Substitutions in a minibinder against a DUF2185 domain-containing protein

The target was a DUF2185 domain-containing protein from Sphingosinicellaceae.

Target sequence: MTVDVGDFCLVDQCILTDGVKVGFLYREPPEPGEPHGDSGWSIRGEAGDATDAEIDARAIAYVPLAAVLAVDDSWRHLVDSSPGSAFARSPRTWKFEAVDPDAE

Starting minibinder: SERERLREELREQLLAIAERPPDADAFIEGREVLAEYLRELSPEEIREVIEELSPDVNPAYAAAFLAILEARSQ

Predicted complex (target, then binder):
């Protein structure tokens, strides 16, 4: 099913404001009845040199998917992936690889 | 003219929103502004306003406003 890019997602704000690239993203079932539309996507920035504490402190924004795609469209080919999908960018190849969202 | 005034008002409101850091409140306000002006202006007129302001704002805002406009004009 084609996702409406006007639907909202959770995203690390630094992707929108600081040039951080998408590094990890996963999709949960969209919540029905959300007044703004919910895509189910959660989109996290690449870690770079950030510590775990700095990553944990990253602010989360709730914005339309189109906003994220406008600043980093490298994940656009993944946007229609079904709920339950997760992808991580390989630091070696810089390409996204499917990952197990339930990995401990 | 009335239409020119509405276009200028829309532009000013969208620019004021786009000066803020991207967050949910900003995009929700943008959606509400777009819905308001769709009662007075055509989708094509609103698209033109968004495209005119696009070089002056974070691309996240311009792209989101266009996506919201398309969804609401369906």
């Amino acid at each position: 099913m084609t996702v409406d890019v006007g639907d909202f997602c959770l995203v690390d704000q630094c992707i929108l404001t600081d040039g951080v690239k998408v590094g990890f993203l996963y999709r949960e079932p969209p919540e029905p009845g959300e007044p703004h539309g919910d895509s189910g996507w959660s989109i996290r920035g690449e870690a770079g040199d950030a510590t775990d504490a700095e990553i944990d402190a990253r602010a989360i924004a709730y914005v339309p998917l189109a906003a994220v795609l406008a600043v980093d469209d490298s994940w656009r080919h993944l946007v229609d992936s079904s709920p339950g999908s997760a992808f991580a960018r390989s630091p070696r190849t810089w390409k996204f690889e499917a990952v197990d969202p339930d990995a401990e | 003219s009335e239409r020119e005034r509405l276009r200028e008002e829309l532009r000013e409101q969208l620019l004021a929103i786009a000066e803020r850091p991207p967050d949910a409140d900003a995009f929700i306000e943008g959606r509400e502004v777009l819905a308001e002006y769709l009662r007075e202006l055509s989708p094509e007129e609103i698209r033109e306003v968004i495209e005119e302001l696009s070089p002056d704002v974070n691309p996240a805002y311009a792209a989101a406003f266009l996506a919201i406009l398309e969804a609401r004009s369906q």

All structures and binding changes described here were predicted by computation, and none was checked by measurement.

The first variant changed the binder's loop residue Asp23 to Ile and ranked worse than the starting design. The aspartate had only brushed the target's Gln13 and Tyr62. The variant could not be placed reliably on the target, so its contacts offered no explanation. The starting sequence remained the working design.

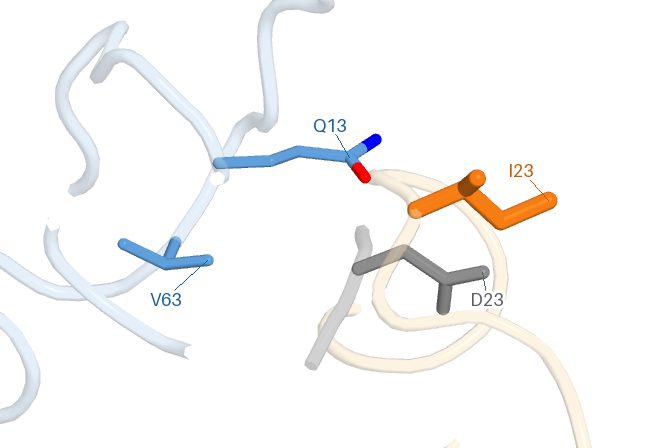
Asp23 to Ile near target Gln13 and Val63, with the old side chain in gray, the new one in orange and target residues in blue. Only one of the repeated predictions is pictured each time, with dashes for its possible hydrogen bonds; the text follows the consensus of the predictions, so the two can differ.

Phe27 to Arg in the binder's second helix, together with Ala71 to Ile in its fourth, underperformed in silico. Phe27 had rested against the target's Phe8, Val63, Pro64 and Ala67, whereas Ala71 had just reached target Asp4. A charge would plausibly be unwelcome on that nonpolar patch, but the variant's binding geometry was uncertain and neither substitution could be blamed alone.

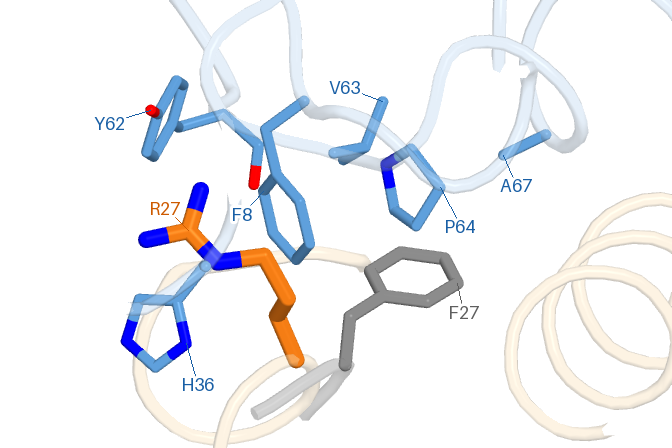
Phe27 to Arg, laid onto the earlier design's pose, with target Phe8, His36, Tyr62, Val63, Pro64 and Ala67.

Pro21 to Asn, in a binder loop, was predicted to be neutral. The proline had made no lasting contact with the target, which may explain the indifference, although the variant yielded no dependable model of the complex. The working design kept its proline.

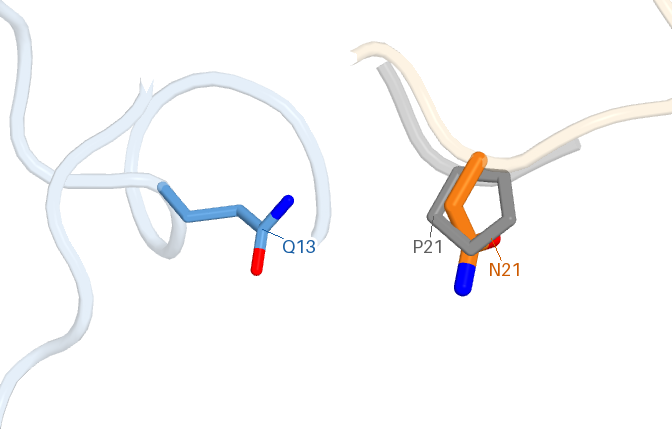
Pro21 to Asn beside target Gln13.

With Ala64 to Gly in the binder's fourth helix, predicted affinity was far higher. The alanine had pressed against target Pro64, while the glycine only grazed that residue and target Ala67. Elsewhere, binder Arg31 lost its hydrogen bond to the backbone of target Gly6, but binder Asp23 now packed on target Ala61 and hydrogen-bonded to the backbone of Tyr62. Glycine usually costs a helix some stability, yet removing the methyl group may have let the binder settle into a better fit. This variant became the working design.

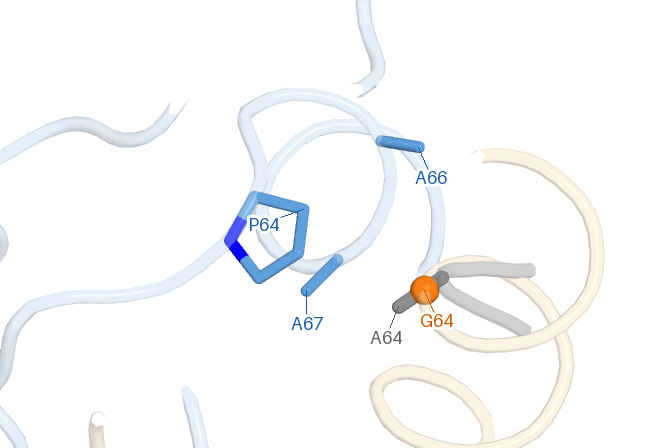
Ala64 to Gly opposite target Pro64, Ala66 and Ala67.

Changing the binder's Phe27 to Met ranked far worse. Methionine still lay against the target's Phe8, Val63 and Pro64, but binder Asp23 lost its hold on Ala61 and Tyr62, and the backbone hydrogen bond between binder Ala24 and target Tyr62 disappeared. A flexible chain may have supported this neighbouring segment less well than a rigid ring.

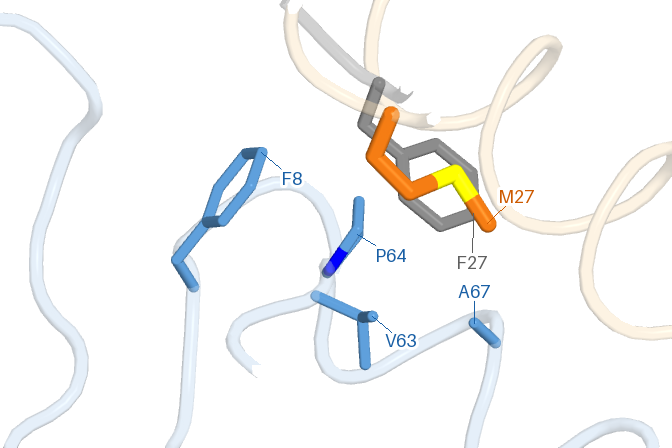
Phe27 to Met with target Phe8, Val63, Pro64 and Ala67.

Ala60 to Tyr, in the binder's fourth helix, was predicted to be strongly deleterious. The alanine had sat against Ala67 in a target helix. No trustworthy arrangement emerged for the tyrosine variant, leaving the cause unresolved, and it was set aside.

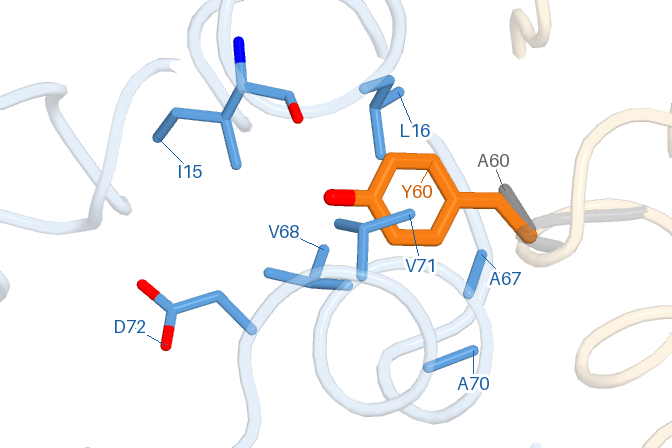
Ala60 to Tyr, laid onto the earlier design's pose, near target Leu16, Ala67, Ala70 and Val71.

Predicted affinity was much lower after the binder's Phe27 to Leu substitution, and the complex could not be modelled with confidence. Leucine is hydrophobic, but shorter than phenylalanine and without its flat face. Taken with methionine, this suggested that the patch around target Phe8, Val63 and Pro64 needed a particular shape as well as a nonpolar partner.

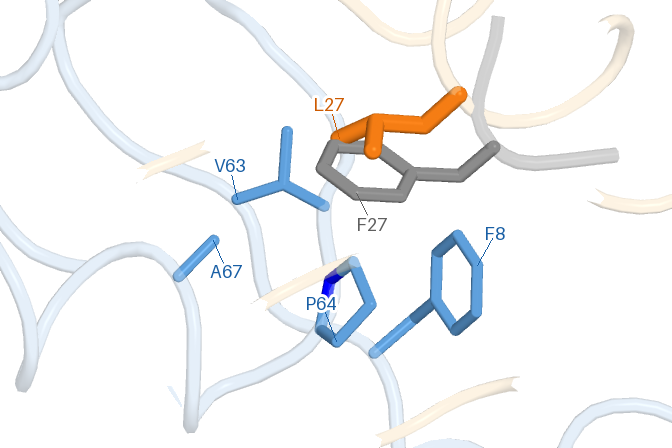
Phe27 to Leu facing target Phe8, Val63, Pro64 and Ala67.

The next variant paired Arg31 to Asn in the binder's second helix with Ala67 to Tyr in its fourth, and the modelled interface deteriorated sharply. Arg31 had packed on target His36 and hydrogen-bonded to its backbone, whereas the shorter asparagine kept no steady contact. Tyrosine extended the alanine's contact with target Val5 to Asp4 and Gly6, and hydrogen-bonded to Asp4. Meanwhile, binder Pro22 lost its backbone hydrogen bond to target Gln13, and binder Ala63 left target Ala66. The local gains apparently fell short of the losses, though the two substitutions' effects could not be separated.

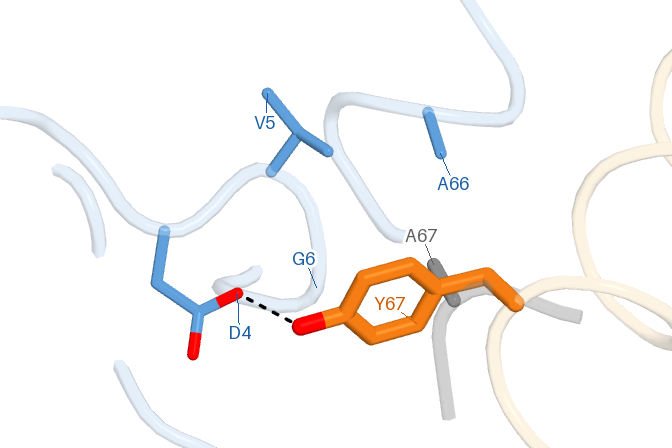
Ala67 to Tyr with target Asp4, Val5, Gly6 and Ala66.

Pro59 to Glu, near the start of the binder's fourth helix, underperformed by a wide margin in silico. The proline had lightly touched the target's Ala70 and Val71. A carboxylate might have suited those nonpolar neighbours poorly, or the proline might have shaped the helix's first turn, but the variant's placement was too uncertain to tell.

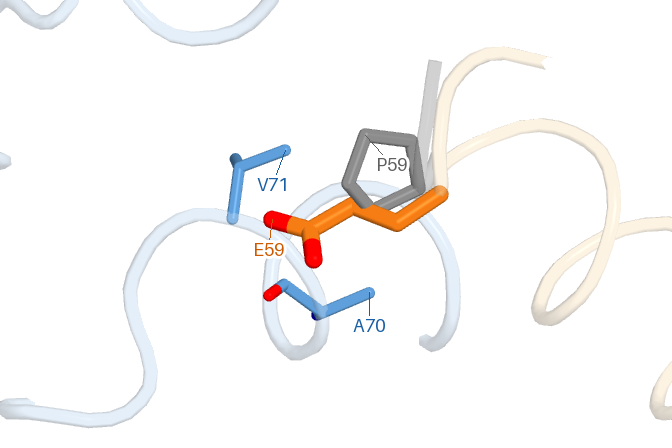
Pro59 to Glu beside target Ala70 and Val71.

Ala63 to Leu, a turn further along the same binder helix, ranked far worse. The alanine had fitted against target Ala66, and the leucine variant found no well-defined position. The helices may have approached too closely here to admit a larger side chain. The working design still carried only Ala64 to Gly.

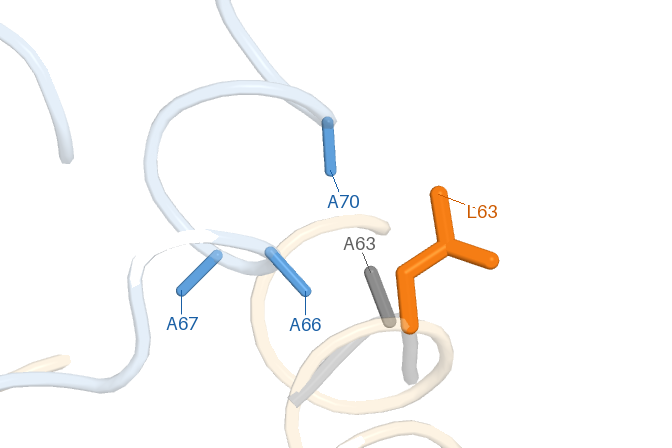
Ala63 to Leu opposite target Ala66, Ala67 and Ala70.

Ala71 to Arg, near the end of the binder's fourth helix, was predicted to be beneficial. Where alanine had scarcely reached target Asp4, arginine formed a salt bridge with Asp7. Both aspartates lie in a loop near the target's N-terminus, and a long, positively charged side chain was a natural match for that acidic stretch. Arg71 was carried into the working design.

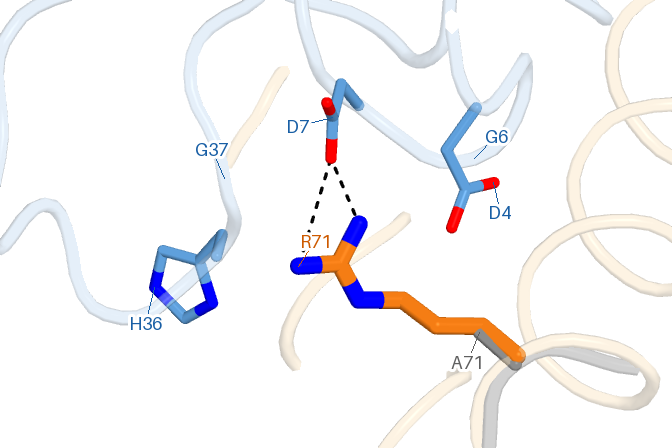
Ala71 to Arg with target Asp4, Gly6, Asp7, His36 and Gly37.

The binder's Ala60 to Val substitution gave a much lower predicted affinity. Valine kept the contact with target Ala67, and new packing appeared between binder Pro22 and target Thr17, binder Phe27 and target Ala67, and binder Ile68 and target Phe8. However, Asp23 and Ala24 of the binder lost their hydrogen bonds to target Tyr62, and Asp23 left Ala61. The branched side chain may have shifted the binder without gaining a new partner of its own.

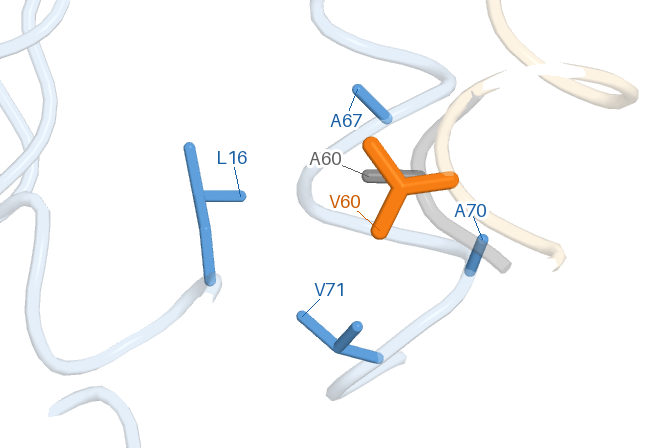
Ala60 to Val near target Leu16, Ala67, Ala70 and Val71.

Leu34 to Ile in the binder's second helix, combined with Ile68 to Leu in its fourth, outperformed the working design in silico. Position 34 had no steady target contact in either form, and position 68 packed on target Pro64 in both, so the contacts did not explain the gain. Exchanging these isomers may have adjusted the binder's own packing, but neither was tested alone. Both joined the working design.

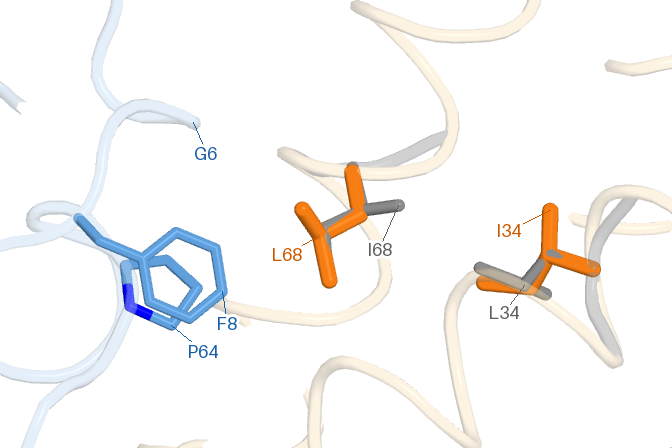
Ile68 to Leu and Leu34 to Ile, with target Gly6, Phe8 and Pro64.

Phe27 to Leu was tried on this updated binder and ranked far worse. Leucine retained the target's Val63 and Pro64 but missed Phe8 and Ala67, which phenylalanine had also covered. Binder Pro59 gained packing on target Ala70, and binder Arg71 on target Gly6, apparently without making up the difference. The result supported the inference that the aromatic ring was needed to span the patch.

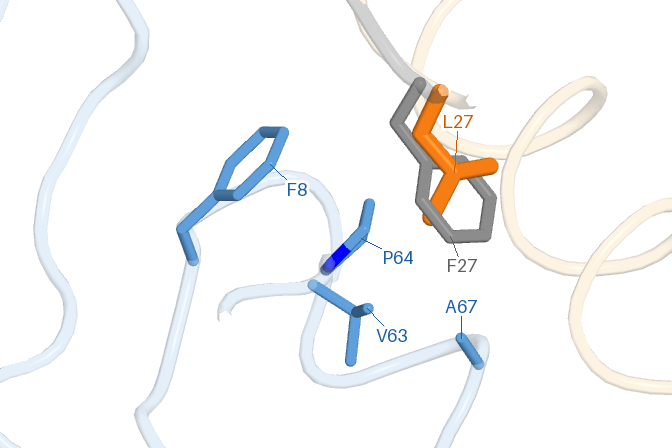
Phe27 to Leu with target Phe8, Val63, Pro64 and Ala67.

When the binder's Asp23 was changed to Ser, the modelled interface deteriorated. Aspartate had packed on target Ala61 and hydrogen-bonded to the backbone of Tyr62, whereas serine only skimmed Tyr62 and Val63. Serine can form hydrogen bonds, but it was probably too short to make this one.

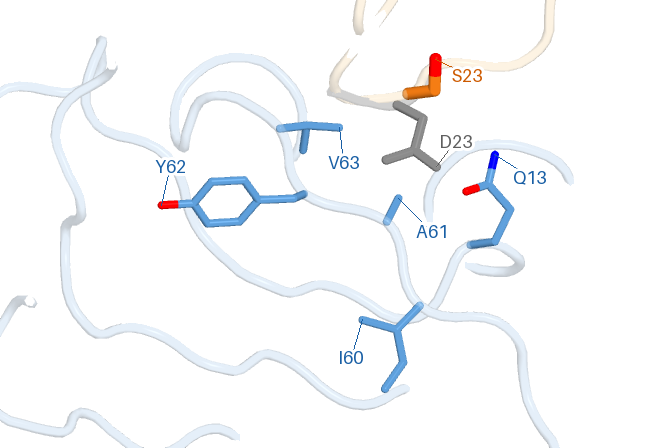
Asp23 to Ser beside target Gln13, Ile60, Ala61, Tyr62 and Val63.

Asp23 to Phe in the binder was predicted to be highly deleterious. The ring had only a glancing contact with target Gln13 in place of the aspartate's interactions with Ala61 and Tyr62. Binder Arg71 also lost a hydrogen bond that it made to the backbone of target His36 in the working design. That distant loss suggested a disturbance extending beyond the loop.

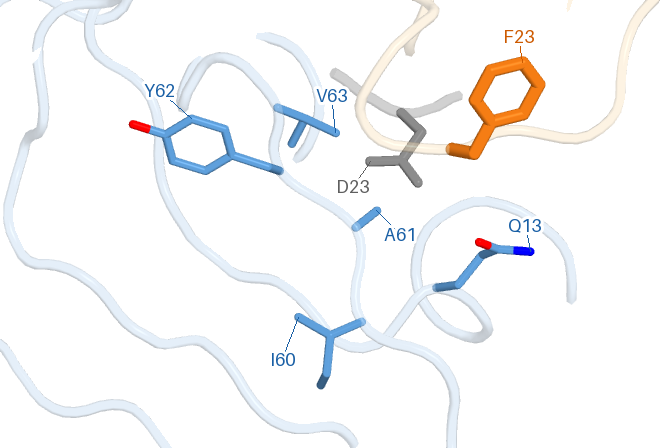
Asp23 to Phe near target Gln13, Ala61 and Tyr62.

Changing the binder's Asp23 to Tyr left predicted affinity far lower. Tyrosine likewise just grazed target Gln13, and its hydroxyl did not replace the carboxylate's hydrogen bond. Binder Pro22 gained packing on target Thr17, but the backbone bond from binder Ala24 to target Tyr62 was lost, as was the bond from binder Arg71 to target His36. Aspartate's compact shape and hydrogen-bonding reach seemed to suit this site better than any replacement tried.

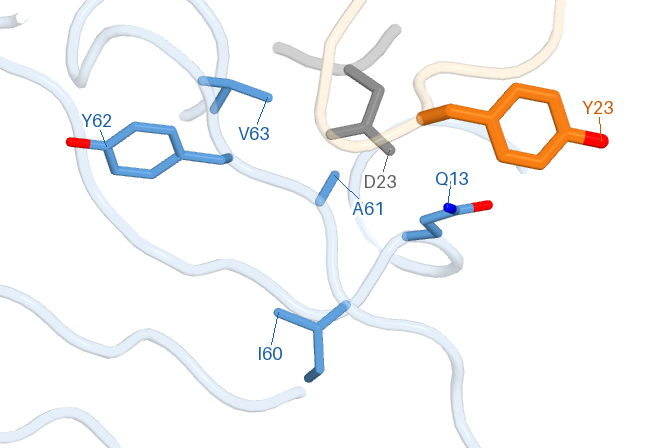
Asp23 to Tyr with target Gln13, Ile60, Ala61, Tyr62 and Val63.

The binder variant with Ala60 to Phe ranked about level with the working design. Phenylalanine kept target Ala67 and also reached Leu16 and Val71, while binder Pro22 gained packing on target Gln13 and Thr17, and binder Ile28 on target Phe8. As with valine, binder Asp23 and Ala24 lost their hydrogen bonds to target Tyr62, and Asp23 left Ala61. Here the broader nonpolar contact may have offset those losses. Size alone therefore could not explain the tyrosine result, which might have reflected its hydroxyl or the earlier sequence background. Ala60 was retained.

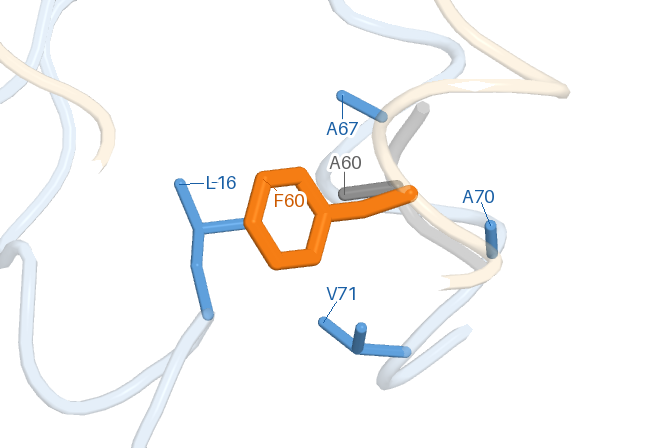
Ala60 to Phe among target Leu16, Ala67, Ala70 and Val71.

Ala24 to Gly, in the binder's second helix, underperformed in silico. Alanine had packed on target Tyr62 and shared a backbone hydrogen bond with it, while glycine made only faint contact with Tyr62 and Val63. Binder Asp23 lost its interactions with target Ala61 and Tyr62, and binder Arg71 its bond to target His36. Glycine has the same backbone bonding groups, so the missing methyl group and added flexibility were the likelier causes.

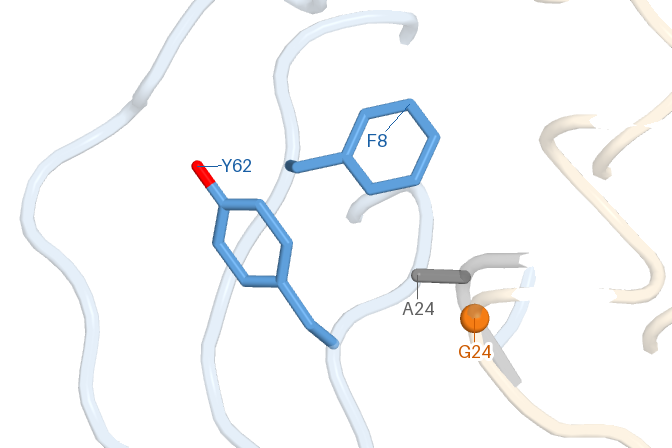
Ala24 to Gly beside target Phe8 and Tyr62.

The best design overall carried Leu34 to Ile, Ala64 to Gly, Ile68 to Leu and Ala71 to Arg. It ranked far better than the starting design, and its interface was modelled with confidence.

Final minibinder: SERERLREELREQLLAIAERPPDADAFIEGREVIAEYLRELSPEEIREVIEELSPDVNPAYAAGFLALLERRSQ

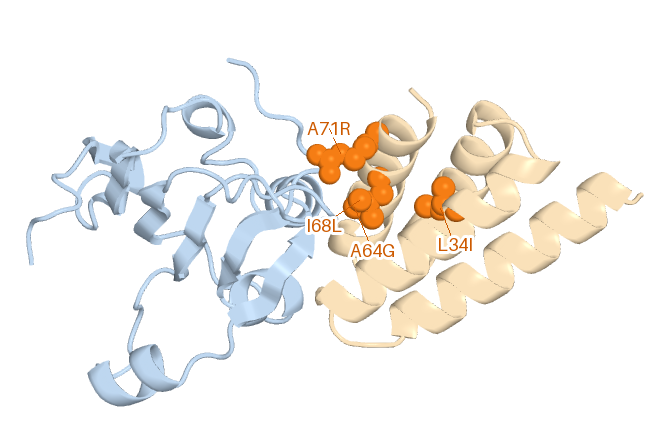
The final complex, with the target in pale blue, the binder in pale orange and side chains that differ from the start as orange spheres.

Against this target, the predictions favored phenylalanine at binder position 27, covering the target's Phe8, Val63, Pro64 and Ala67, and binder Asp23 and Ala24, hydrogen-bonded to the backbone of target Tyr62. They also favored a long positive side chain at binder position 71, where arginine in the final model formed salt bridges with target Asp4 and Asp7 and bonded to the His36 backbone. Binder Pro22 against target Gln13 and Leu16, and binder Ile28 and Arg31 against target His36, contributed contacts but were never varied alone.

Along the binder's fourth helix, the predictions mostly favored small residues: glycine at 64 opposite target Pro64, alanine at 63 opposite target Ala66, and alanine at 60, where phenylalanine was also tolerated. Ile34 and Leu68 were supported only as a pair. The predictions argued against replacing binder Asp23 or Phe27, and against glycine at 24, glutamate at 59, valine or tyrosine at 60, leucine at 63, and Asn31 combined with Tyr67. Extra packing was generally not predicted to help when it came at the expense of the hydrogen bonds to target Tyr62.